Mutating a minibinder against a GRF-like zinc ribbon protein

A site made largely of loops poses an awkward chemical problem: a binder must cover its hydrophobic side chains without stranding the charges and backbone groups among them, which would otherwise bond with water. The target here, a GRF-like zinc ribbon domain-containing protein from leotiomyceta, offered such a surface beside a helix. All structures and outcomes below were predicted computationally, and none has been tested by experiment.

Target sequence: MATLSNTFDIPLALAPSLPPACFVCNNPSRRLVTRSSNRNGNAGRPYHKCTNCRRFLGFADVRGNSPDNPPCYCRESSKAQVTGQNSGSPGRLHYVCRQGTCDYYAEGVGQNNKQISFSRDIVDRLARLGLI

Starting minibinder, 75 residues: QSSSSLASKEHSISINGLEIRFQLKDGKIIVIRVEGSEDAKKAYEKAIERALALGVISFIEFVALFQEVREEMKQ

Co-folded model of the target and the binder:
Amino acid sequence: MATLSNTFDIPLALAPSLPPACFVCNNPSRRLVTRSSNRNGNAGRPYHKCTNCRRFLGFADVRGNSPDNPPCYCRESSKAQVTGQNSGSPGRLHYVCRQGTCDYYAEGVGQNNKQISFSRDIVDRLARLGLI
Amino acid sequence: QSSSSLASKEHSISINGLEIRFQLKDGKIIVIRVEGSEDAKKAYEKAIERALALGVISFIEFVALFQEVREEMKQ
Repeated sequence: MATLSNTFDIPLALAPSLPPACFVCNNPSRRLVTRSSNRNGNAGRPYHKCTNCRRFLGFADVRGNSPDNPPCYCRESSKAQVTGQNSGSPGRLHYVCRQGTCDYYAEGVGQNNKQISFSRDIVDRLARLGLI
Repeated sequence: QSSSSLASKEHSISINGLEIRFQLKDGKIIVIRVEGSEDAKKAYEKAIERALALGVISFIEFVALFQEVREEMKQ
């Protein structure tokens, strides 16, 4: 057995400190906070939104920012997220640009090449660890 | 007695009938023990073997492997 068997790294890459320019229209974005009525586990999360085209540019916290995530088009580690409860297929793992500076999107696929999906209880537990 | 017991807090997470008990230390999840049915514990050991063979280092990927193994064993 390895000396670190059953040990997992959980370092988190930095959240963006400033709202990025919108990668679609190049106008400024601003920081907002998800309404407390959000039932997808995102209540109170900071995010960035373009002031012009109003595109959601991503959450501005450290949740899901593992440096081991696949790199986005900006060559930075991506942000892990799961689809919300109001989607037709909740709990599906995917990756987006951590910085909000590109439109990177990739499904999280398992070793069986199928979309990774988590139950609500597992999503809640992983979110408490800051992993999604 | 042990200094680690004074400085560390035991956490737990329940995944598909498996209870994983762990410490958070220096940016790592260190698994202390697992509890659950024999089927759940067998699935855990298989998932660890797969993770080691594949070089999986992320806990998210490990949780996904464990779910896959549990589904395989139900069939």

In the starting model, binder Gly27, Ile29 and Val31, in and just before the third strand, made backbone hydrogen bonds with target Ile10, Phe8 and Asn6. The binder's second helix laid Phe59, Ile60, Val63 and Ala64 over a hydrophobic target patch that included Phe118, Leu126 and Leu131. Each mutant was made from the running best, initially this design, and compared with it.

The first mutant, Q67K with E68Q, was predicted to bind more weakly. From the binder's second helix, Gln67 and Glu68 had hydrogen-bonded to the target backbone at Ser117 and Gln111, respectively. The mutant could not be placed reliably. Disturbing those bonds may have been costly, but neither mutation could be singled out.

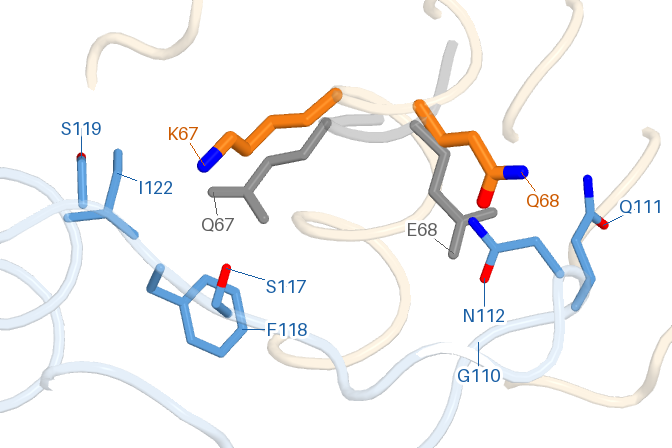
Q67K and E68Q near target Gln111, Ser117 and Phe118, with old side chains gray, new ones orange and target residues blue. In every panel, a dashed line is a polar contact in that particular model; a bond that most other predictions lack is treated as absent in the text.

V31S with L65Y left predicted binding about the same, and neither was kept. Binder Val31 had rested on target Asn6 and Phe8, and Leu65, in the second helix, on target Gln111. Neither replacement held a contact. The binder shifted, and new interactions, including a salt bridge from its Arg70 to target Asp121, may have offset the losses.

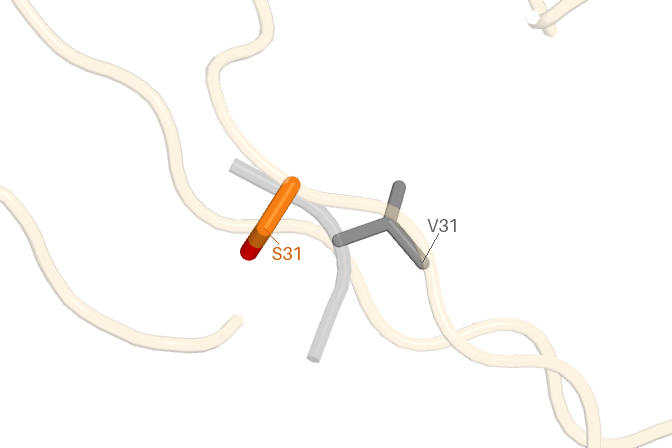
V31S, with the old binder overlaid on the new pose and no target residue near enough to draw.

Weaker binding was predicted for I15F with V63T. Binder Ile15, in the first strand, had packed against target Ile122, and binder Val63 against target Phe118. No dependable arrangement emerged afterward. Phenylalanine may have been too bulky, or threonine's hydroxyl ill suited to a hydrophobic patch.

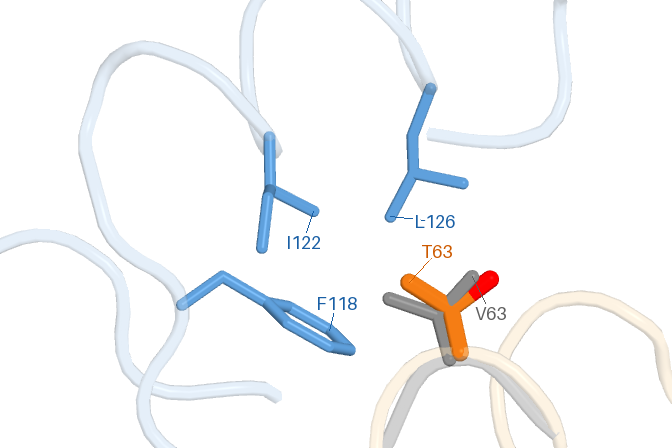
V63T beside target Phe118, Ile122 and Leu126.

The S14I and I29L mutant was predicted to bind more tightly and became the running best. Binder position 14, in the first strand, only grazed the target helix before and after. Binder Leu29 kept the backbone bond and packing with target Phe8 but let go of Ile10. Elsewhere, binder Ile13 gained target Leu126, so subtle repacking may have helped.

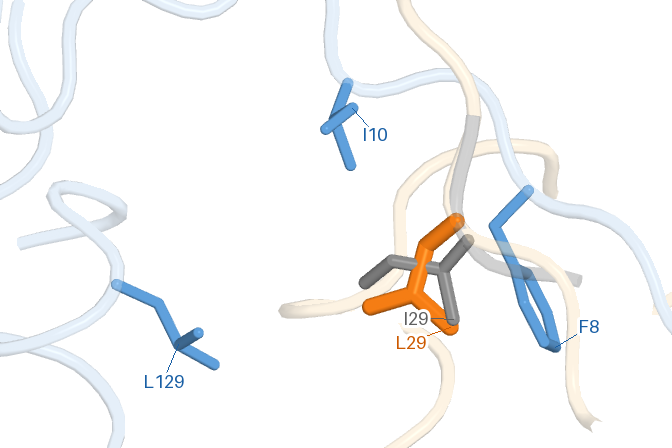
I29L with target Phe8, Ile10 and Leu129.

With I13T and E45I, the binder was predicted to bind far more weakly. Its Ile13 had lain against target Arg125 and Leu126, while its Glu45, in the first helix, only brushed target Leu4. The new complex was too uncertain for its contacts to explain the result.

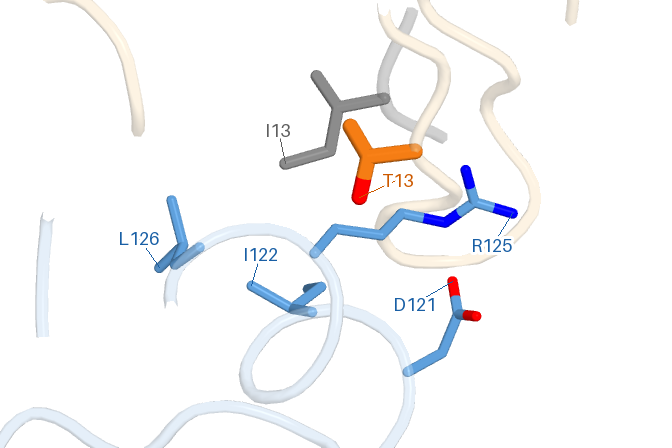
I13T overlaid on the earlier pose, near target Ile122, Arg125 and Leu126.

E49F with I60W also gave much weaker predicted binding. Binder Glu49, in the first helix, had no lasting target contact, whereas binder Ile60 nestled among target Phe118, Leu131 and Ile132. Tryptophan may have overfilled that space, although there was no trustworthy placement to confirm it.

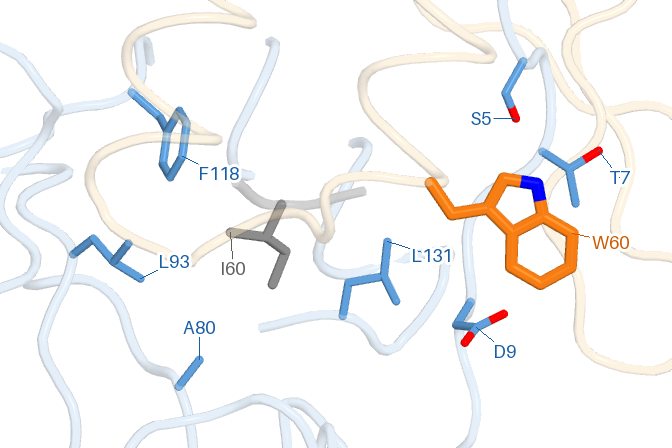
I60W overlaid on the earlier pose, near target Leu93, Phe118 and Leu131.

I13T paired with V31Q was predicted to bind more tightly, and both were carried forward. The binder shifted, its Thr13 now meeting target Leu129 instead of Arg125 and Leu126. Binder Gln31 lost valine's contacts with target Asn6 and Phe8, and the backbone bond from binder Gly27 to target Ile10 disappeared. In exchange, binder His11 settled against target Asp9 and Ile10, and binder Phe22 reached Ile10 too. I13T had now fared oppositely with different partners, a warning against judging one mutation from a pair.

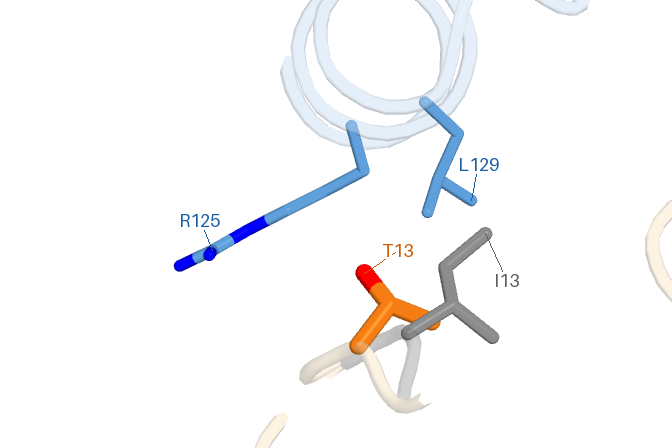
I13T near target Arg125 and Leu129, with the old binder overlaid on the new pose.

For S58D with Q67L, the prediction was far weaker binding. Binder Gln67 had hydrogen-bonded to target Ser117 and Ser119, which a leucine side chain cannot do. The binder docked differently, with its Leu67 against target Arg125 and Leu126. Its loop position 58, once near target Asp68, now bonded to target Tyr95. Together with Q67K, this suggested that the glutamine amide mattered.

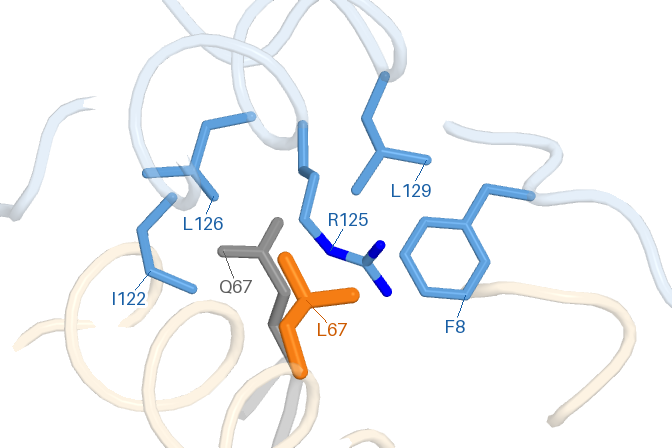
Q67L near target Arg125 and Leu126, with the old binder overlaid on the new pose.

The H11W and F22A mutant was predicted to bind more weakly. In the binder's first strand, His11 had hydrogen-bonded to target Asp9 and covered Ile10; after a shift, Trp11 lay against target Asp68. In its second strand, Ala22 lost phenylalanine's contacts with target Ile10 and Leu129, plausibly removing a hydrophobic bridge between the target's loop and helix.

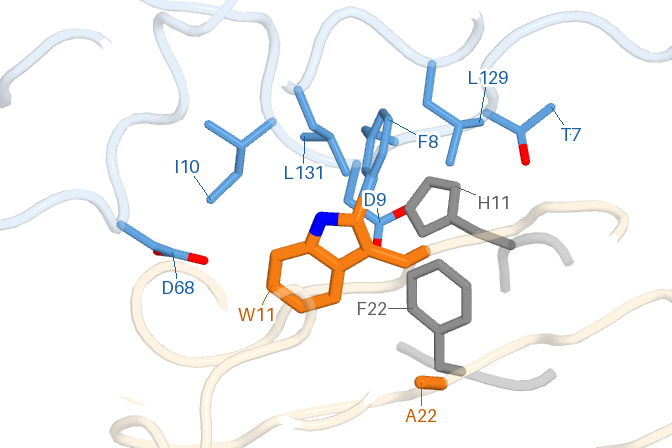
H11W and F22A with target Asp9, Ile10, Asp68 and Leu129.

K41M with I48M was predicted to bind far more tightly and became the running best. Both positions lay in the binder's first helix, with no persistent target contact before or after. The contacts did not explain the gain, though the methionines may have altered the binder's own packing.

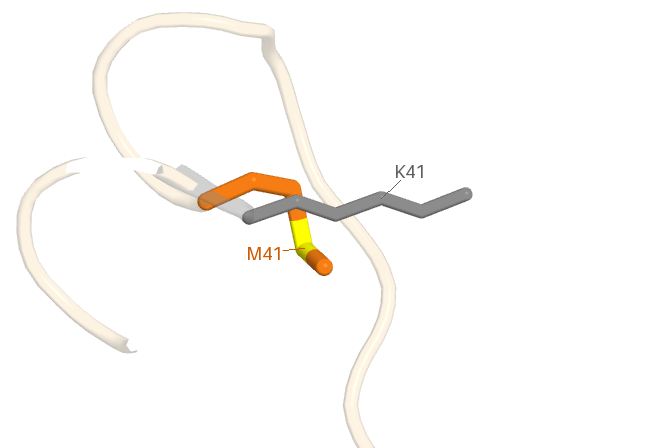
K41M, with no target residue near enough to draw.

Combining H11M and G27W made predicted binding much weaker. Binder position 11 left target Asp9 and Ile10 for Leu129. The binder's loop glycine had skirted target Ser66 through Asp68, whereas tryptophan lay on target Pro11 and Leu12. Its bulk may have driven the accompanying shift, which broke the salt bridge between binder Lys28 and target Asp68.

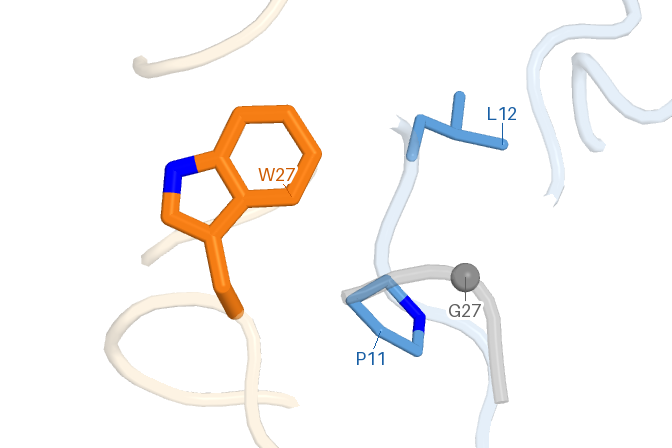
G27W near target Pro11 and Leu12, with the old binder overlaid on the new pose.

I15L with K28R was likewise predicted to bind far more weakly. Binder Leu15 retained target Ile122 but lost Arg125, and binder Arg28, in the third strand, scarcely reached target Asp68 as the pose shifted. Since phenylalanine at position 15 had also accompanied a loss, isoleucine's particular shape may have suited the target helix.

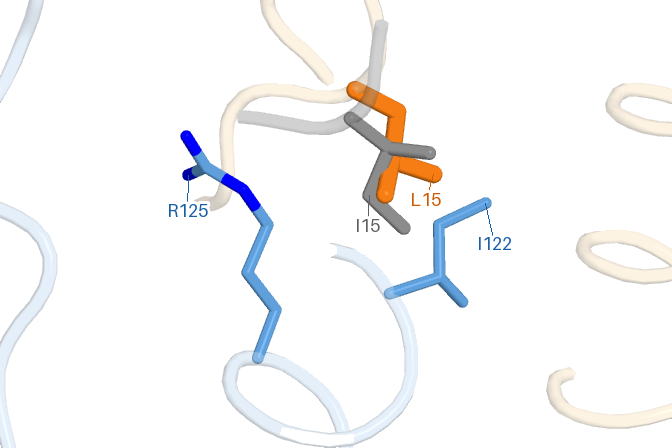
I15L beside target Ile122 and Arg125.

Far weaker binding was predicted for H11A with R50F, and no reliable complex emerged. Binder Arg50, in the first helix, had only skimmed target Gln111, so losing binder His11's cover over target Asp9 and Ile10 seemed the likelier cause.

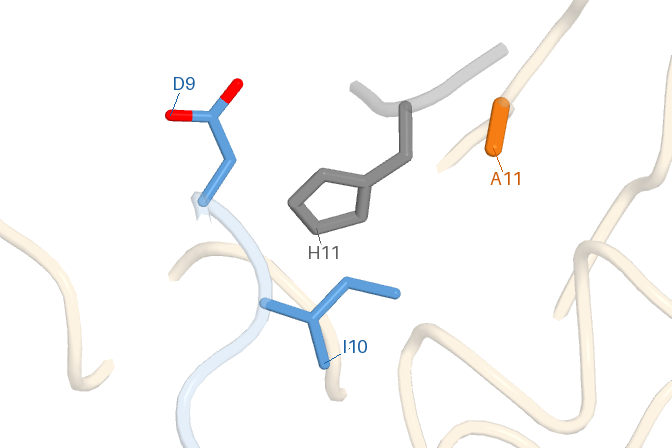
H11A overlaid on the earlier pose, near target Asp9 and Ile10.

The mutant carrying L24I and K28E was predicted to bind much more weakly. Binder Ile24, in the second strand, kept leucine's contact with target Ile10 and added Asp9. Binder Glu28 lost lysine's salt bridge to target Asp68, and repulsion between the acids may have encouraged the shift that followed.

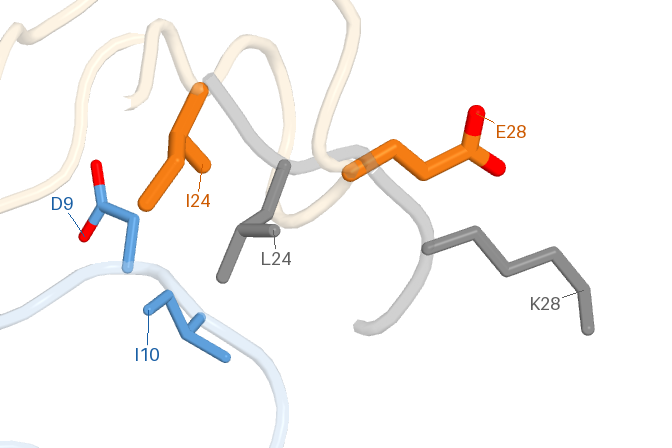
L24I and K28E near target Asp9 and Ile10, with the old binder overlaid on the new pose.

N16W with K28R brought a large drop in predicted binding. The binder's loop residue Asn16 had lightly touched target Ile122, but Trp16 found no steady partner. Binder position 28 left target Asp68 and merely grazed Pro11. The whole pose differed, making a local cause hard to assign.

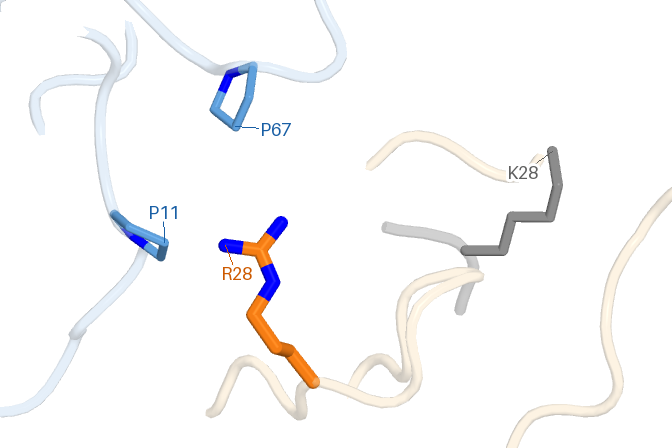
K28R near target Pro11 and Pro67, with the old binder overlaid on the new pose.

K28R with I57T was predicted to bind more tightly, and both were kept. Binder Arg28 stayed against target Asp68, though without the salt bridge. Binder Thr57, in the loop before the second helix, brushed the same aspartate, where isoleucine had held no contact. A small polar residue may have suited that charged neighbor, but the contacts offered little explanation.

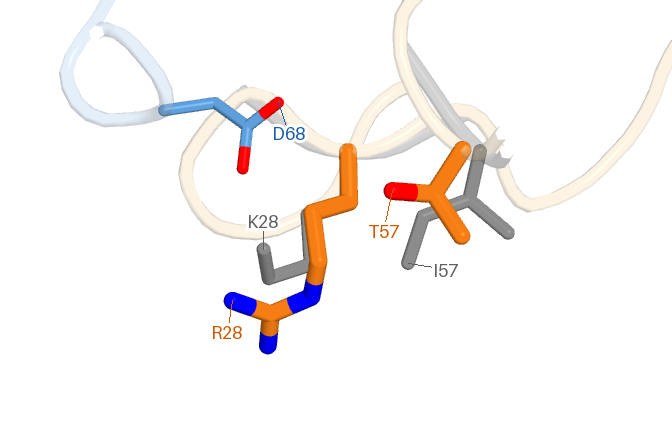
K28R and I57T beside target Asp68.

With L24M and G27A, predicted binding was far weaker. Binder Met24 lost leucine's hold on target Ile10. Binder Ala27 pressed against target Pro67, which glycine had only skirted, and binder Arg28 lost target Asp68. Even an added methyl group may have crowded this turn.

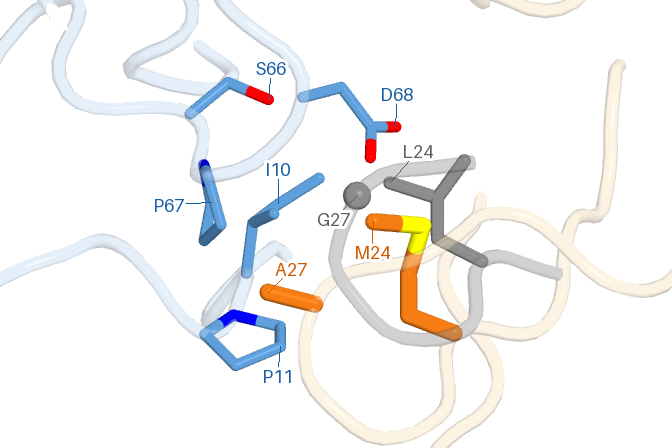
G27A and L24M with target Ile10, Pro67 and Asp68.

L24E with F59K was predicted to bind much more weakly. Binder Glu24 hardly reached target Ile10. Binder Lys59 kept target Leu131 and formed a salt bridge with Asp68, but gave up phenylalanine's contact with target Leu126. The ion pair apparently could not repay the cost of putting charges on hydrophobic surfaces.

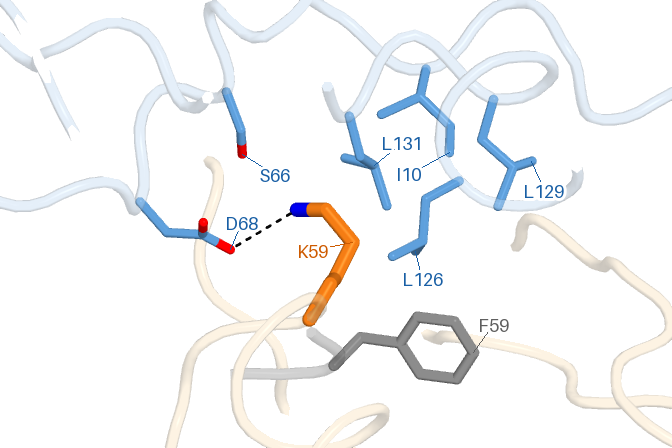
F59K among target Asp68, Leu126, Leu129 and Leu131.

For T13I with I60L, far weaker binding was predicted. Binder Ile13 added target Arg125 to its Leu129 contact, while binder Leu60 kept target Phe118 and traded Leu131 for Leu93, Leu126 and Ile132. However, binder Ile15, Phe59 and Val63 lost target Arg125, Leu126 and Ile122, respectively. Local gains seemed to come at the neighbors' expense.

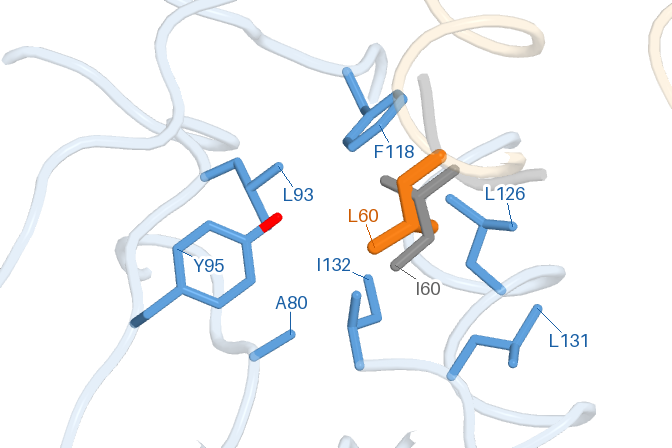
I60L among target Leu93, Phe118, Leu126 and Ile132.

The best design overall carried I13T, S14I, K28R, I29L, V31Q, K41M, I48M and I57T. It was predicted to bind far more tightly than the start, with a confidently modelled interface.

Final sequence: QSSSSLASKEHSTIINGLEIRFQLKDGRLIQIRVEGSEDAMKAYEKAMERALALGVTSFIEFVALFQEVREEMKQ

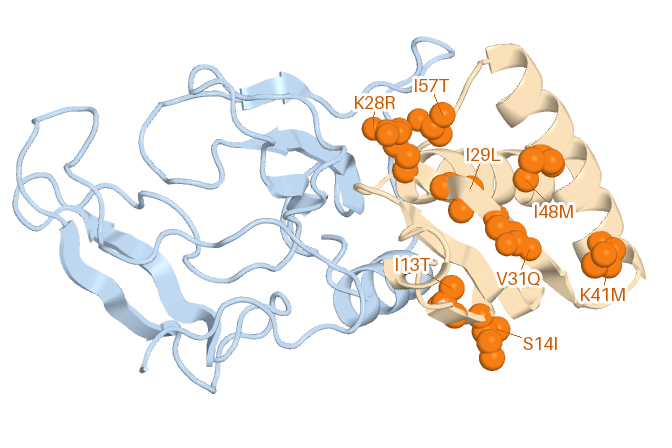
The final complex, with the target pale blue, the binder pale orange and side chains that differ from the start as orange spheres.

The predictions favored a closely fitted hydrophobic face on the binder's second helix, with Phe59, Ile60, Val63 and Ala64 covering target Ile116, Phe118, Ile122, Leu126 and Leu131. Polar side chains at its rim met exposed backbone: binder Gln67 at target Ser117 and Ser119, and binder Glu61 at target Gln111. On the binder's sheet, they favored His11 by target Asp9, hydrophobic Phe22 and Leu24 around target Ile10, and Thr13 and Ile15 along the target helix. Glycine at binder position 27 and a positive side chain at 28 suited target Pro67 and Asp68. The methionine pair helped from outside the interface, while the original backbone pairing proved dispensable.

Because mutations came in pairs, these preferences remained inferences. With that caution, the predictions argued against adding bulk or charge to the hydrophobic face, swapping isoleucine and leucine casually at binder positions 15, 24 and 60, placing an acid opposite target Asp68, or replacing binder His11 or Gln67.